# A minibinder against a MOSC domain protein from Clostridiaceae

The target is a MOSC domain-containing protein from Clostridiaceae, and the sequence used here may be just one domain of it.

Target sequence: MSRVGHIICYSAKGMPGQSMDKVTLLKDLGIEGDYHATGGDRQVTLISQKAKAWMRAKEVPGFCFAKFKENIVVEDLLLEGLPEEGQLVVGEALLQLTPTRKTCYEKYCTLVHEKEVCKLIQEVRFARVKAGGVITVGMEIIVKETSP

The binder, 73 residues long, starts as: GVTYEHEGLRIRMEQTEDKWRAILIDGDKSEVVELPKEYDTDEDKQVAIMKAAEKLGIPQARVLRVLYVSANQ

Predicted complex (target, then binder):
Amino acid sequence: MSRVGHIICYSAKGMPGQSMDKVTLLKDLGIEGDYHATGGDRQVTLISQKAKAWMRAKEVPGFCFAKFKENIVVEDLLLEGLPEEGQLVVGEALLQLTPTRKTCYEKYCTLVHEKEVCKLIQEVRFARVKAGGVITVGMEIIVKETSP
Amino acid sequence: GVTYEHEGLRIRMEQTEDKWRAILIDGDKSEVVELPKEYDTDEDKQVAIMKAAEKLGIPQARVLRVLYVSANQ
Repeated sequence: MSRVGHIICYSAKGMPGQSMDKVTLLKDLGIEGDYHATGGDRQVTLISQKAKAWMRAKEVPGFCFAKFKENIVVEDLLLEGLPEEGQLVVGEALLQLTPTRKTCYEKYCTLVHEKEVCKLIQEVRFARVKAGGVITVGMEIIVKETSP
Repeated sequence: GVTYEHEGLRIRMEQTEDKWRAILIDGDKSEVVELPKEYDTDEDKQVAIMKAAEKLGIPQARVLRVLYVSANQ
């Protein structure tokens, strides 16, 4: 069963993230109180728990590991295999996955130089908030496909 | 300023009104890098640190480890 595993909010640029038990998603904007909540195609940043575990296990980190900031860690759900424009239902909130993907900084990345597959790049997705609502850690995530 | 240290590599970072700068220190060797405020994204800062480390002969992996370990503290 796919679930919200962890929620992180960033109050200002350069500040450490704050773990939240719950947050309010604001339609067309992002997470209330999150400094990234400015609209556009990257309103909410999602990563799978499996990718987070992989990052923690790496002896040599990738270029992006130190700077990457996520909002929602999803459990029992791999994001790479989801449709480009799939939707995630979380309670009354609806997240629309966007086609925008995380940029890879190849020149200075040891993973790329050693030809390793980067699960961070594979398992990060951005979403727009199509319908707002309160979400909490432990809520079920229901994957829906947008009709062609 | 903020200082990251791991396995003998120290990276001290400072933000002023006009610029961001970092000082890398590895034993007796050091290198300073600065970025004007308009080029101070997190990625630009990390690239600048990596370039400074290249000048000191510090492997990329060692730099990335200092940054990642410190960011998770």

The site consists mostly of target loops. One stretch runs from Glu59 to Lys69 and includes Pro61, Phe63 and Phe65. Another carries Tyr105 and Tyr108 and leads into helical Thr110 and His113. The binder meets them mainly with two helices.

All structures and binding effects described here come from computation, and none has been measured. Each round mutates the working design, the best so far, and is compared with it.

## Where the helices meet the loop around target Phe63

Round 1 makes Y68M in the binder's second helix and is predicted to bind better. Tyr68 lay against target Pro61 and Phe65. Methionine keeps those partners and also reaches Ala66, perhaps because a flexible chain follows this nonpolar patch more closely than a rigid ring. Elsewhere, binder Asp40 gains a salt bridge to target Lys13 and binder Met50 meets target Phe63, while binder Ala61 leaves target Val60. Y68M joins the working design.

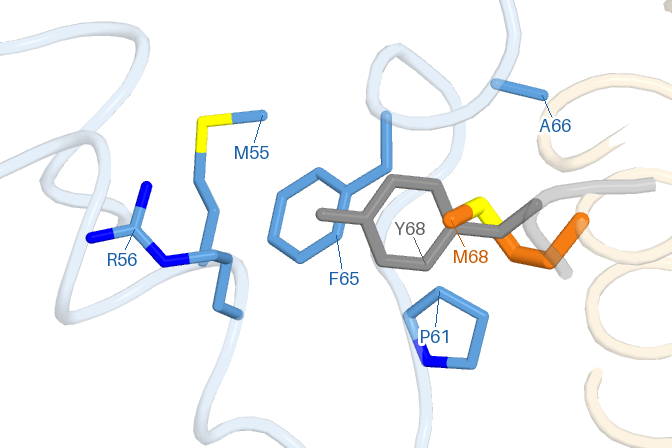
Y68M with target Pro61, Phe65 and Ala66, showing the old side chain in gray, the new one in orange and target residues in blue. Throughout, dashed lines are the polar contacts of just the one model drawn; only those that persist from model to model count as bonds in the text.

Round 2 pairs Q46Y with R65K, and predicted affinity falls. Gln46, in the first helix, hydrogen-bonds to the backbone of target Phe63. Tyrosine spreads across Phe63, Ala66 and Lys67 but gives up that bond, and binder Val47 loses touch with Phe63. Binder position 65 only grazes the target with either side chain. The missing bond is a plausible cause, though the mutations are not tested separately here. Neither is kept.

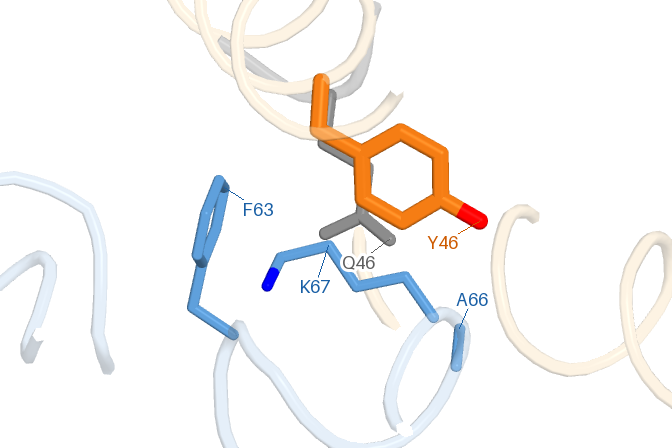
Q46Y beside target Phe63, Ala66 and Lys67.

In round 3, E43A with L64Y scores far below the working design. Ala43 still touches target Tyr105, as glutamate did, and also meets Lys67, but has no charge. Tyr64 keeps leucine's contacts with target Pro61, Gly62 and Phe63 and adds a hydrogen bond to the Tyr108 backbone. Binder Gln60 gains a bond to target Thr110 but loses one to the Lys107 backbone, and binder Met50 leaves Phe63. The lost glutamate or the bulky ring could be responsible, and both mutations are dropped.

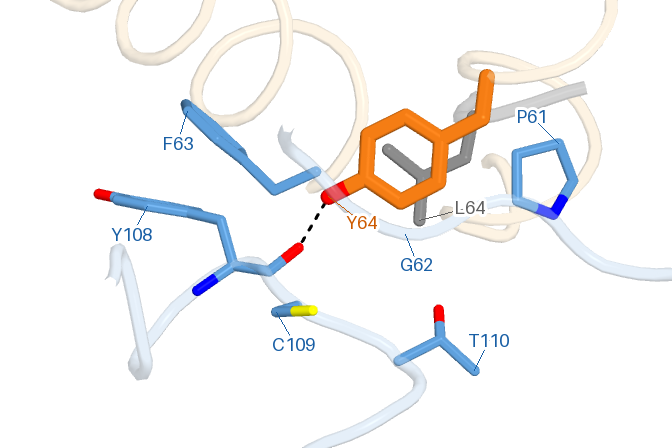
L64Y among target Pro61, Gly62, Phe63, Tyr108, Cys109 and Thr110.

Round 4 combines V47I with L64H and is predicted to strengthen binding. Val47 touched target Phe63 and Tyr108, whereas the larger isoleucine rests against Tyr105 and Tyr108. His64 retains leucine's partners, adds target Cys109 and Thr110, and hydrogen-bonds to the backbones of Pro61 and Tyr108. Its compact ring, with two polar nitrogens, seems well suited to linking these loops. Binder Asp40 and Gln60 also gain hydrogen bonds involving the backbone, with target Lys13 and Thr110 respectively. The mutations share the credit and are carried forward.

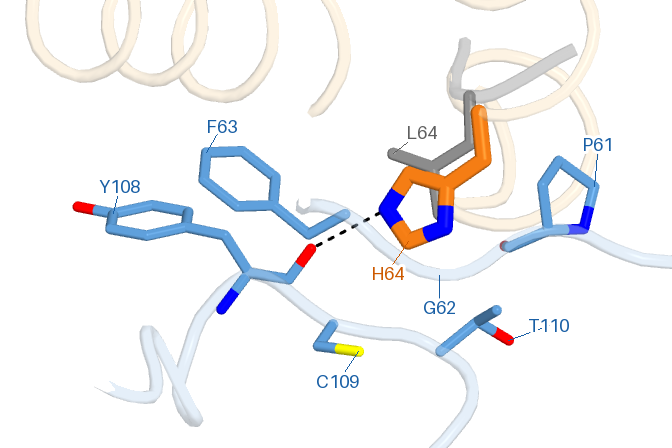
L64H with target Pro61, Gly62, Phe63, Tyr108, Cys109 and Thr110.

## The first helix and the scaffold behind it

With Q46E in round 5, predicted binding is greatly reduced. Glutamate touches target Phe63 and Lys67 but loses glutamine's hydrogen bond to the Phe63 backbone. The side chains have nearly the same shape, yet only the amide normally donates a hydrogen bond. Since tyrosine also lost this bond, the donor probably matters. Gln46 stays.

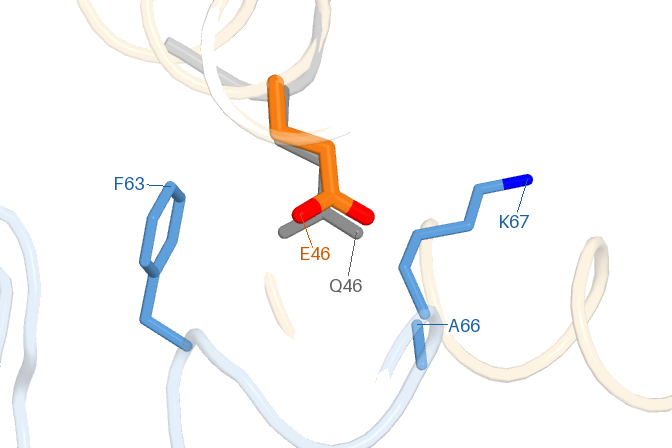
Q46E next to target Phe63, Ala66 and Lys67.

Round 6 tries D44P, which is predicted to bind worse. Neither residue makes lasting contact with the target, but binder Gln46 loses its bond to the target Phe63 backbone, even as binder Ile47 gains contact with Phe63. Proline restricts the backbone and may shift the first helix enough to misalign the glutamine. It is discarded.

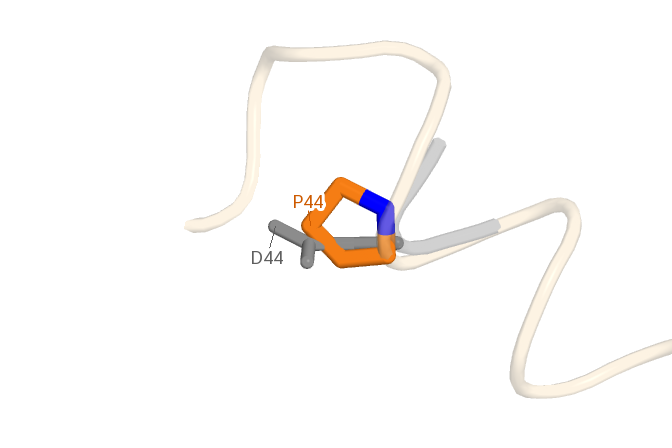
D44P, with no target residue near enough to draw.

Round 7's I23T leaves predicted binding essentially unchanged. The position lies in the binder's third strand, and neither the nonpolar isoleucine nor the smaller, polar threonine engages the target. The working design keeps Ile23.

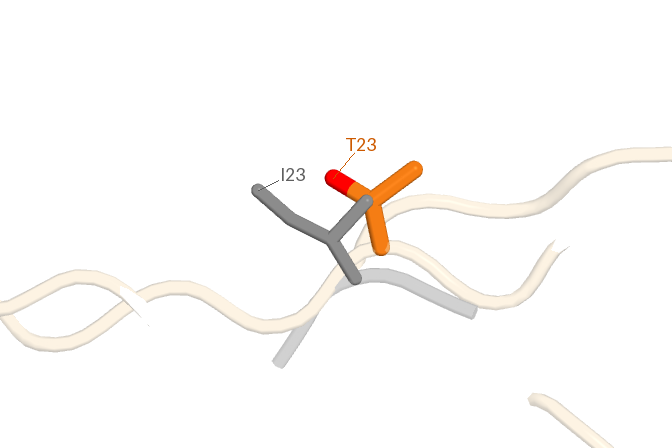
I23T, with no target residue within drawing range.

## The face toward target Tyr105 and Tyr108

In round 8, E43D makes predicted affinity fall sharply. Aspartate preserves glutamate's charge and its contact with target Tyr105, even adding a hydrogen bond there. Meanwhile, the backbone-mediated bond to target Thr110 passes from binder Gln60 to Ala61. These contacts do not explain so large a loss, although glutamate's extra length may matter. The mutation is set aside.

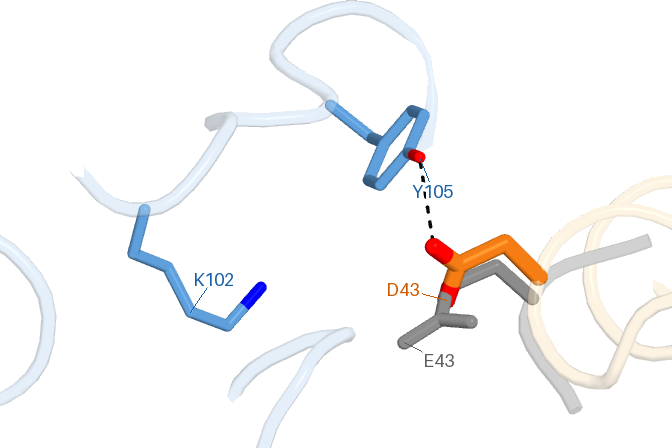
E43D near target Lys102 and Tyr105.

Round 9 introduces I47F and L67M and is predicted to bind far worse. Ile47 nestled against target Tyr105 and Tyr108, while binder Leu67 only brushed target Ala66. The variant cannot be placed reliably on the target, so its contacts are unknown. A phenyl ring may crowd the tyrosines, but the methionine cannot be ruled out. Neither is adopted.

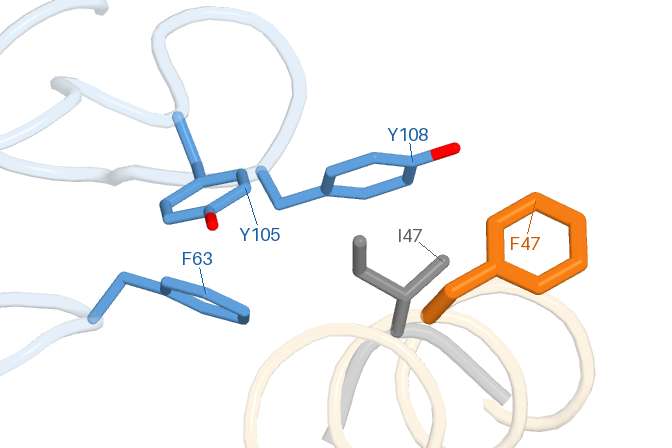
I47F with target Phe63, Tyr105 and Tyr108, the variant overlaid on the earlier design's pose.

M50F and Q60R, in round 10, are predicted to weaken binding severely. Met50 lay against target Phe63 and Tyr108, and Gln60 touched Tyr108 while bonding to the Lys107 and Thr110 backbones. Again the modelled binding arrangement is too uncertain to read. A rigid ring replacing a pliable chain, or a long cation replacing a neutral amide, could each disturb the fit. Both are left behind.

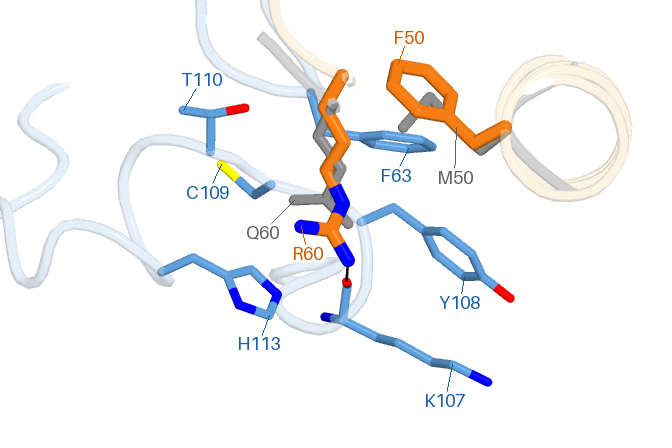
Q60R and M50F with target Phe63, Lys107, Tyr108, Thr110 and His113.

Round 11 reverses a charge with E43K and scores below the working design. Lysine still touches target Tyr105 but brings positive charge close to Lys102. Binder Asp40 loses its links to target Lys13, and binder Gln46 its bond to target Phe63, though Ile47 now reaches that residue. Repulsion may contribute, but charge cannot be the whole story here, because aspartate fared worse still. Glu43 remains.

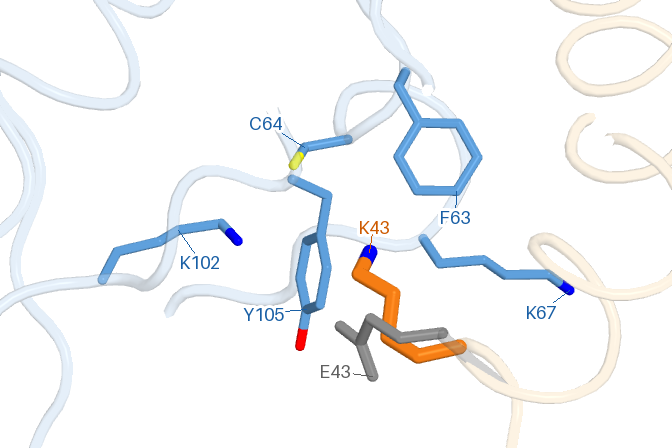
E43K with target Phe63, Lys67, Lys102 and Tyr105.

## Around the rim of the site

Predicted binding is reduced in round 12, which brings E43Q together with M68F. Gln43 keeps the contact with target Tyr105 but lacks the charge. Phe68 touches target Pro61 and Phe65 and, like the original tyrosine, misses the Ala66 that methionine reaches. Either change could be costly, and neither is retained.

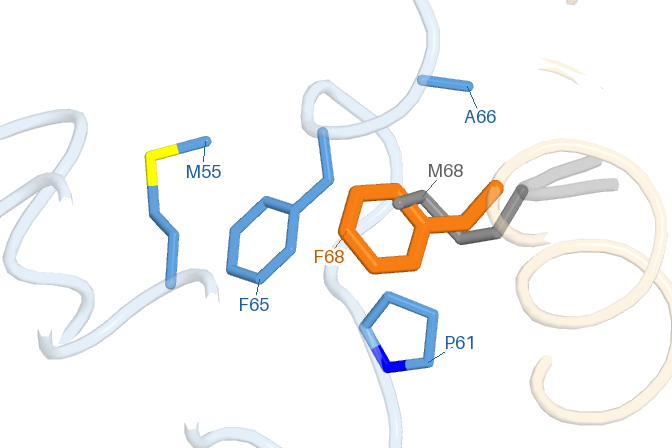
M68F with target Met55, Pro61, Phe65 and Ala66.

Round 13 places T41Y in the binder loop before the first helix, and predicted affinity falls. Threonine made glancing contact with target Lys13, while tyrosine finds no regular partner. So small a change in contacts leaves the result largely unexplained. Thr41 stays.

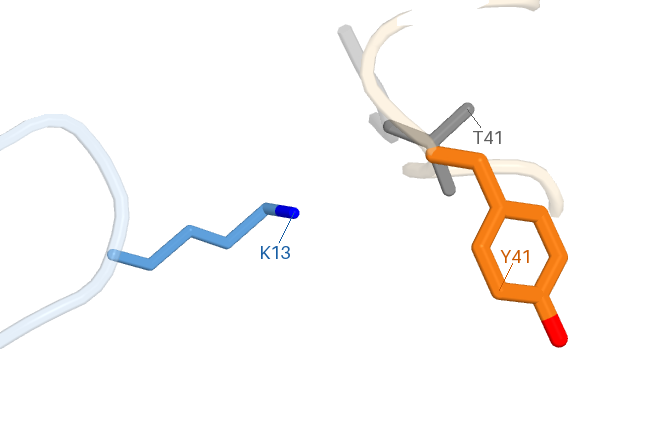
T41Y near target Lys13.

In round 14, A61Y with R65K is predicted to bind better. Binder Tyr61 touches target Thr110, as alanine did. Arg65 rested against target Pro61, whereas Lys65 only skims Glu59, Val60 and Pro61. Binder Ile47 adds target Phe63 to its partners, which may reflect better seating, but the mutated positions show no obvious gain. Both mutations enter the working design.

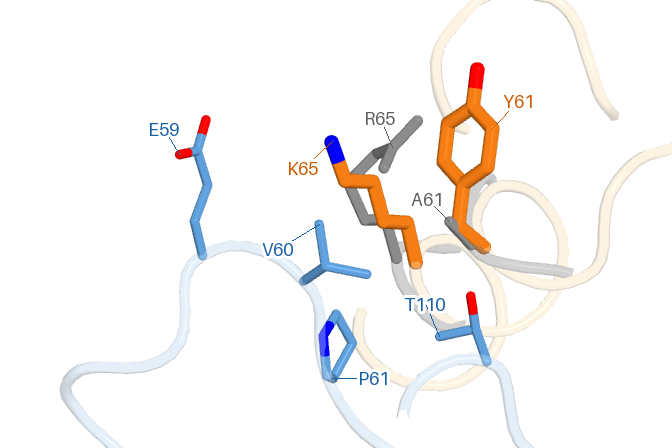
R65K and A61Y with target Glu59, Val60, Pro61 and Thr110.

Round 15 couples D44P with M68Y and scores below this updated design. Pro44 again has no target partner. Tyr68 this time matches methionine's contacts with target Pro61, Phe65 and Ala66, and binder Lys65 gains a bond to the target Glu59 backbone. The contacts offer no clear cause, and reaching Ala66 may not be methionine's whole advantage. Both mutations have been unfavorable before, and both are dropped.

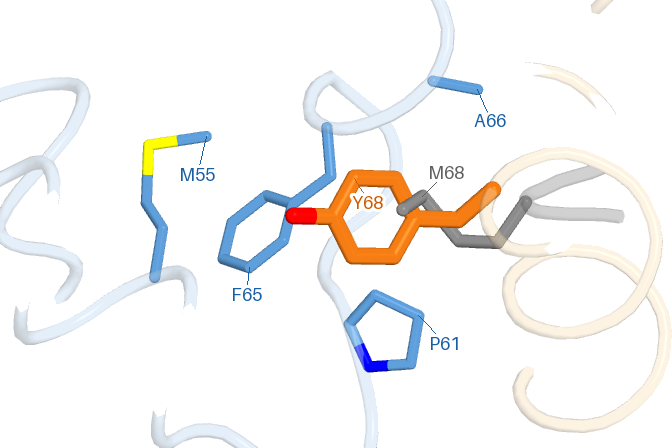
M68Y with target Met55, Pro61, Phe65 and Ala66.

## Positions along both helices and in the sheet

Round 16 repeats Q46E in the current working design, where it is predicted to bind far worse. Glutamate again touches target Phe63 and Lys67 without bonding to the Phe63 backbone. A neighboring positive charge apparently cannot compensate, so glutamine is kept.

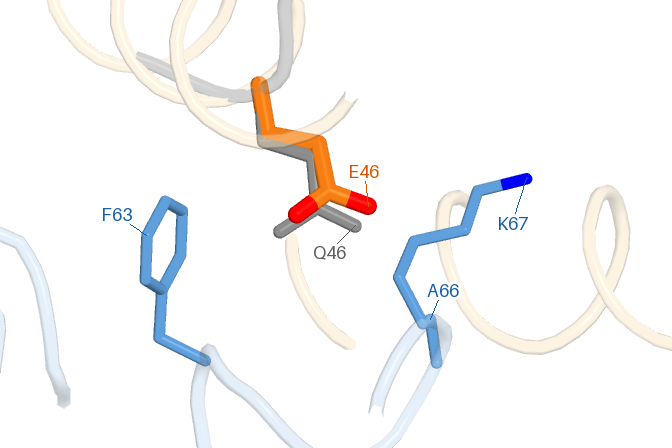
Q46E with target Phe63, Ala66 and Lys67.

D44P alone, in round 17, is predicted to weaken binding. The position remains out of contact, and binder Gln46 again loses its bond to target Phe63, supporting an indirect effect through the helix. Asp44 stays, and the loss in round 15 cannot be pinned on Tyr68.

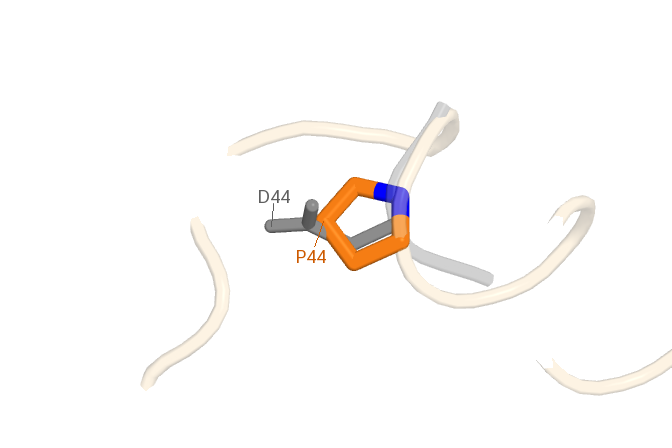
D44P, with no target residue close enough to show.

Round 18 makes the reversion Y61A, and predicted affinity holds about level. Both side chains touch target Thr110, so the ring seems dispensable. This points to R65K as the likelier source of the gain in round 14, although its faint contacts do not show why. Tyr61 remains in the working design.

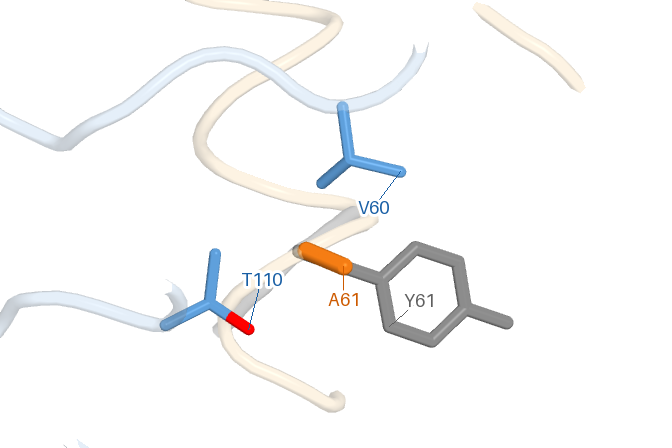
Y61A near target Val60 and Thr110.

Round 19 joins Q15E, in the second strand, to D44P, and predicted binding is reduced. Neither position engages the target before or after, and binder Gln46 once more loses its bond to target Phe63. Proline alone gives the same pattern, so there is no need to blame Glu15. Neither is kept.

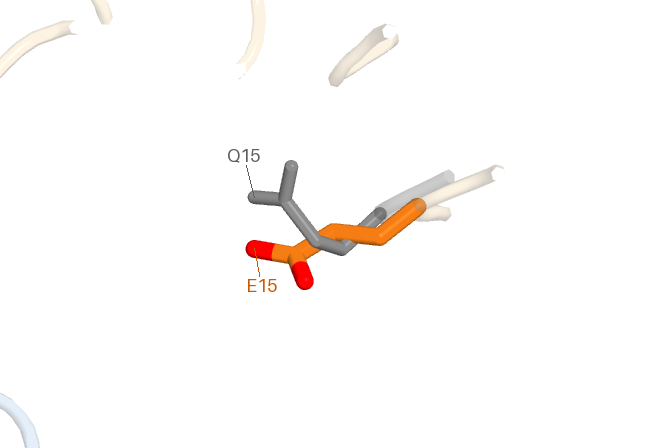
Q15E, with no target residue near enough to appear.

## What the site asks of a binder

The best design is the one from round 14, carrying V47I, A61Y, L64H, R65K and Y68M. It is predicted to bind far better than the starting design, with a confidently modelled interface.

Final sequence: GVTYEHEGLRIRMEQTEDKWRAILIDGDKSEVVELPKEYDTDEDKQIAIMKAAEKLGIPQYRVHKVLMVSANQ

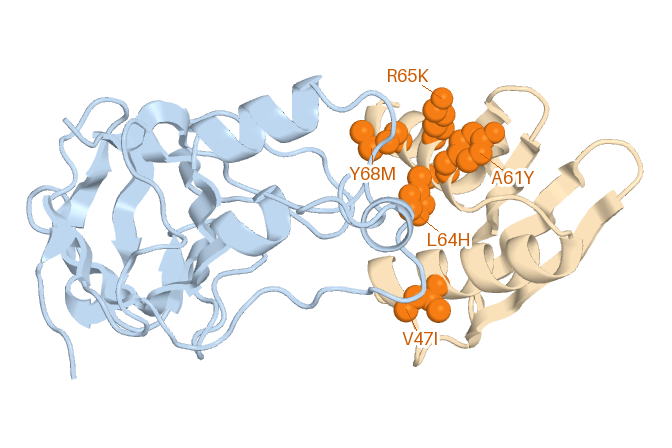
The whole final complex, with the target in pale blue, the binder in pale orange and side chains that differ from the start as orange spheres.

The predictions favor medium-sized nonpolar side chains against the target's rings: binder Ile47 and Met50 at Phe63 and Tyr108, and Met68 at Pro61, Phe65 and Ala66. They also favor polar groups that reach the target's backbone, with binder Gln46 bonding to Phe63, Gln60 to Lys107 and Thr110, and His64 to Pro61 and Tyr108. The evidence for positions 47, 50, 60 and 64 comes only from paired mutations.

At the rim, the favored binder keeps Glu43 beside target Tyr105 and Asp40 paired with target Lys13. Lysine appears preferable at position 65, while position 61 accepts alanine or tyrosine.

The predictions argue against replacing Gln46 or Glu43, even with close chemical relatives, and against proline at 44 or tyrosine at 41. Large aromatic residues at 46, 47, 50, 64 and 68 also appear in lower-scoring designs, though mostly alongside another mutation.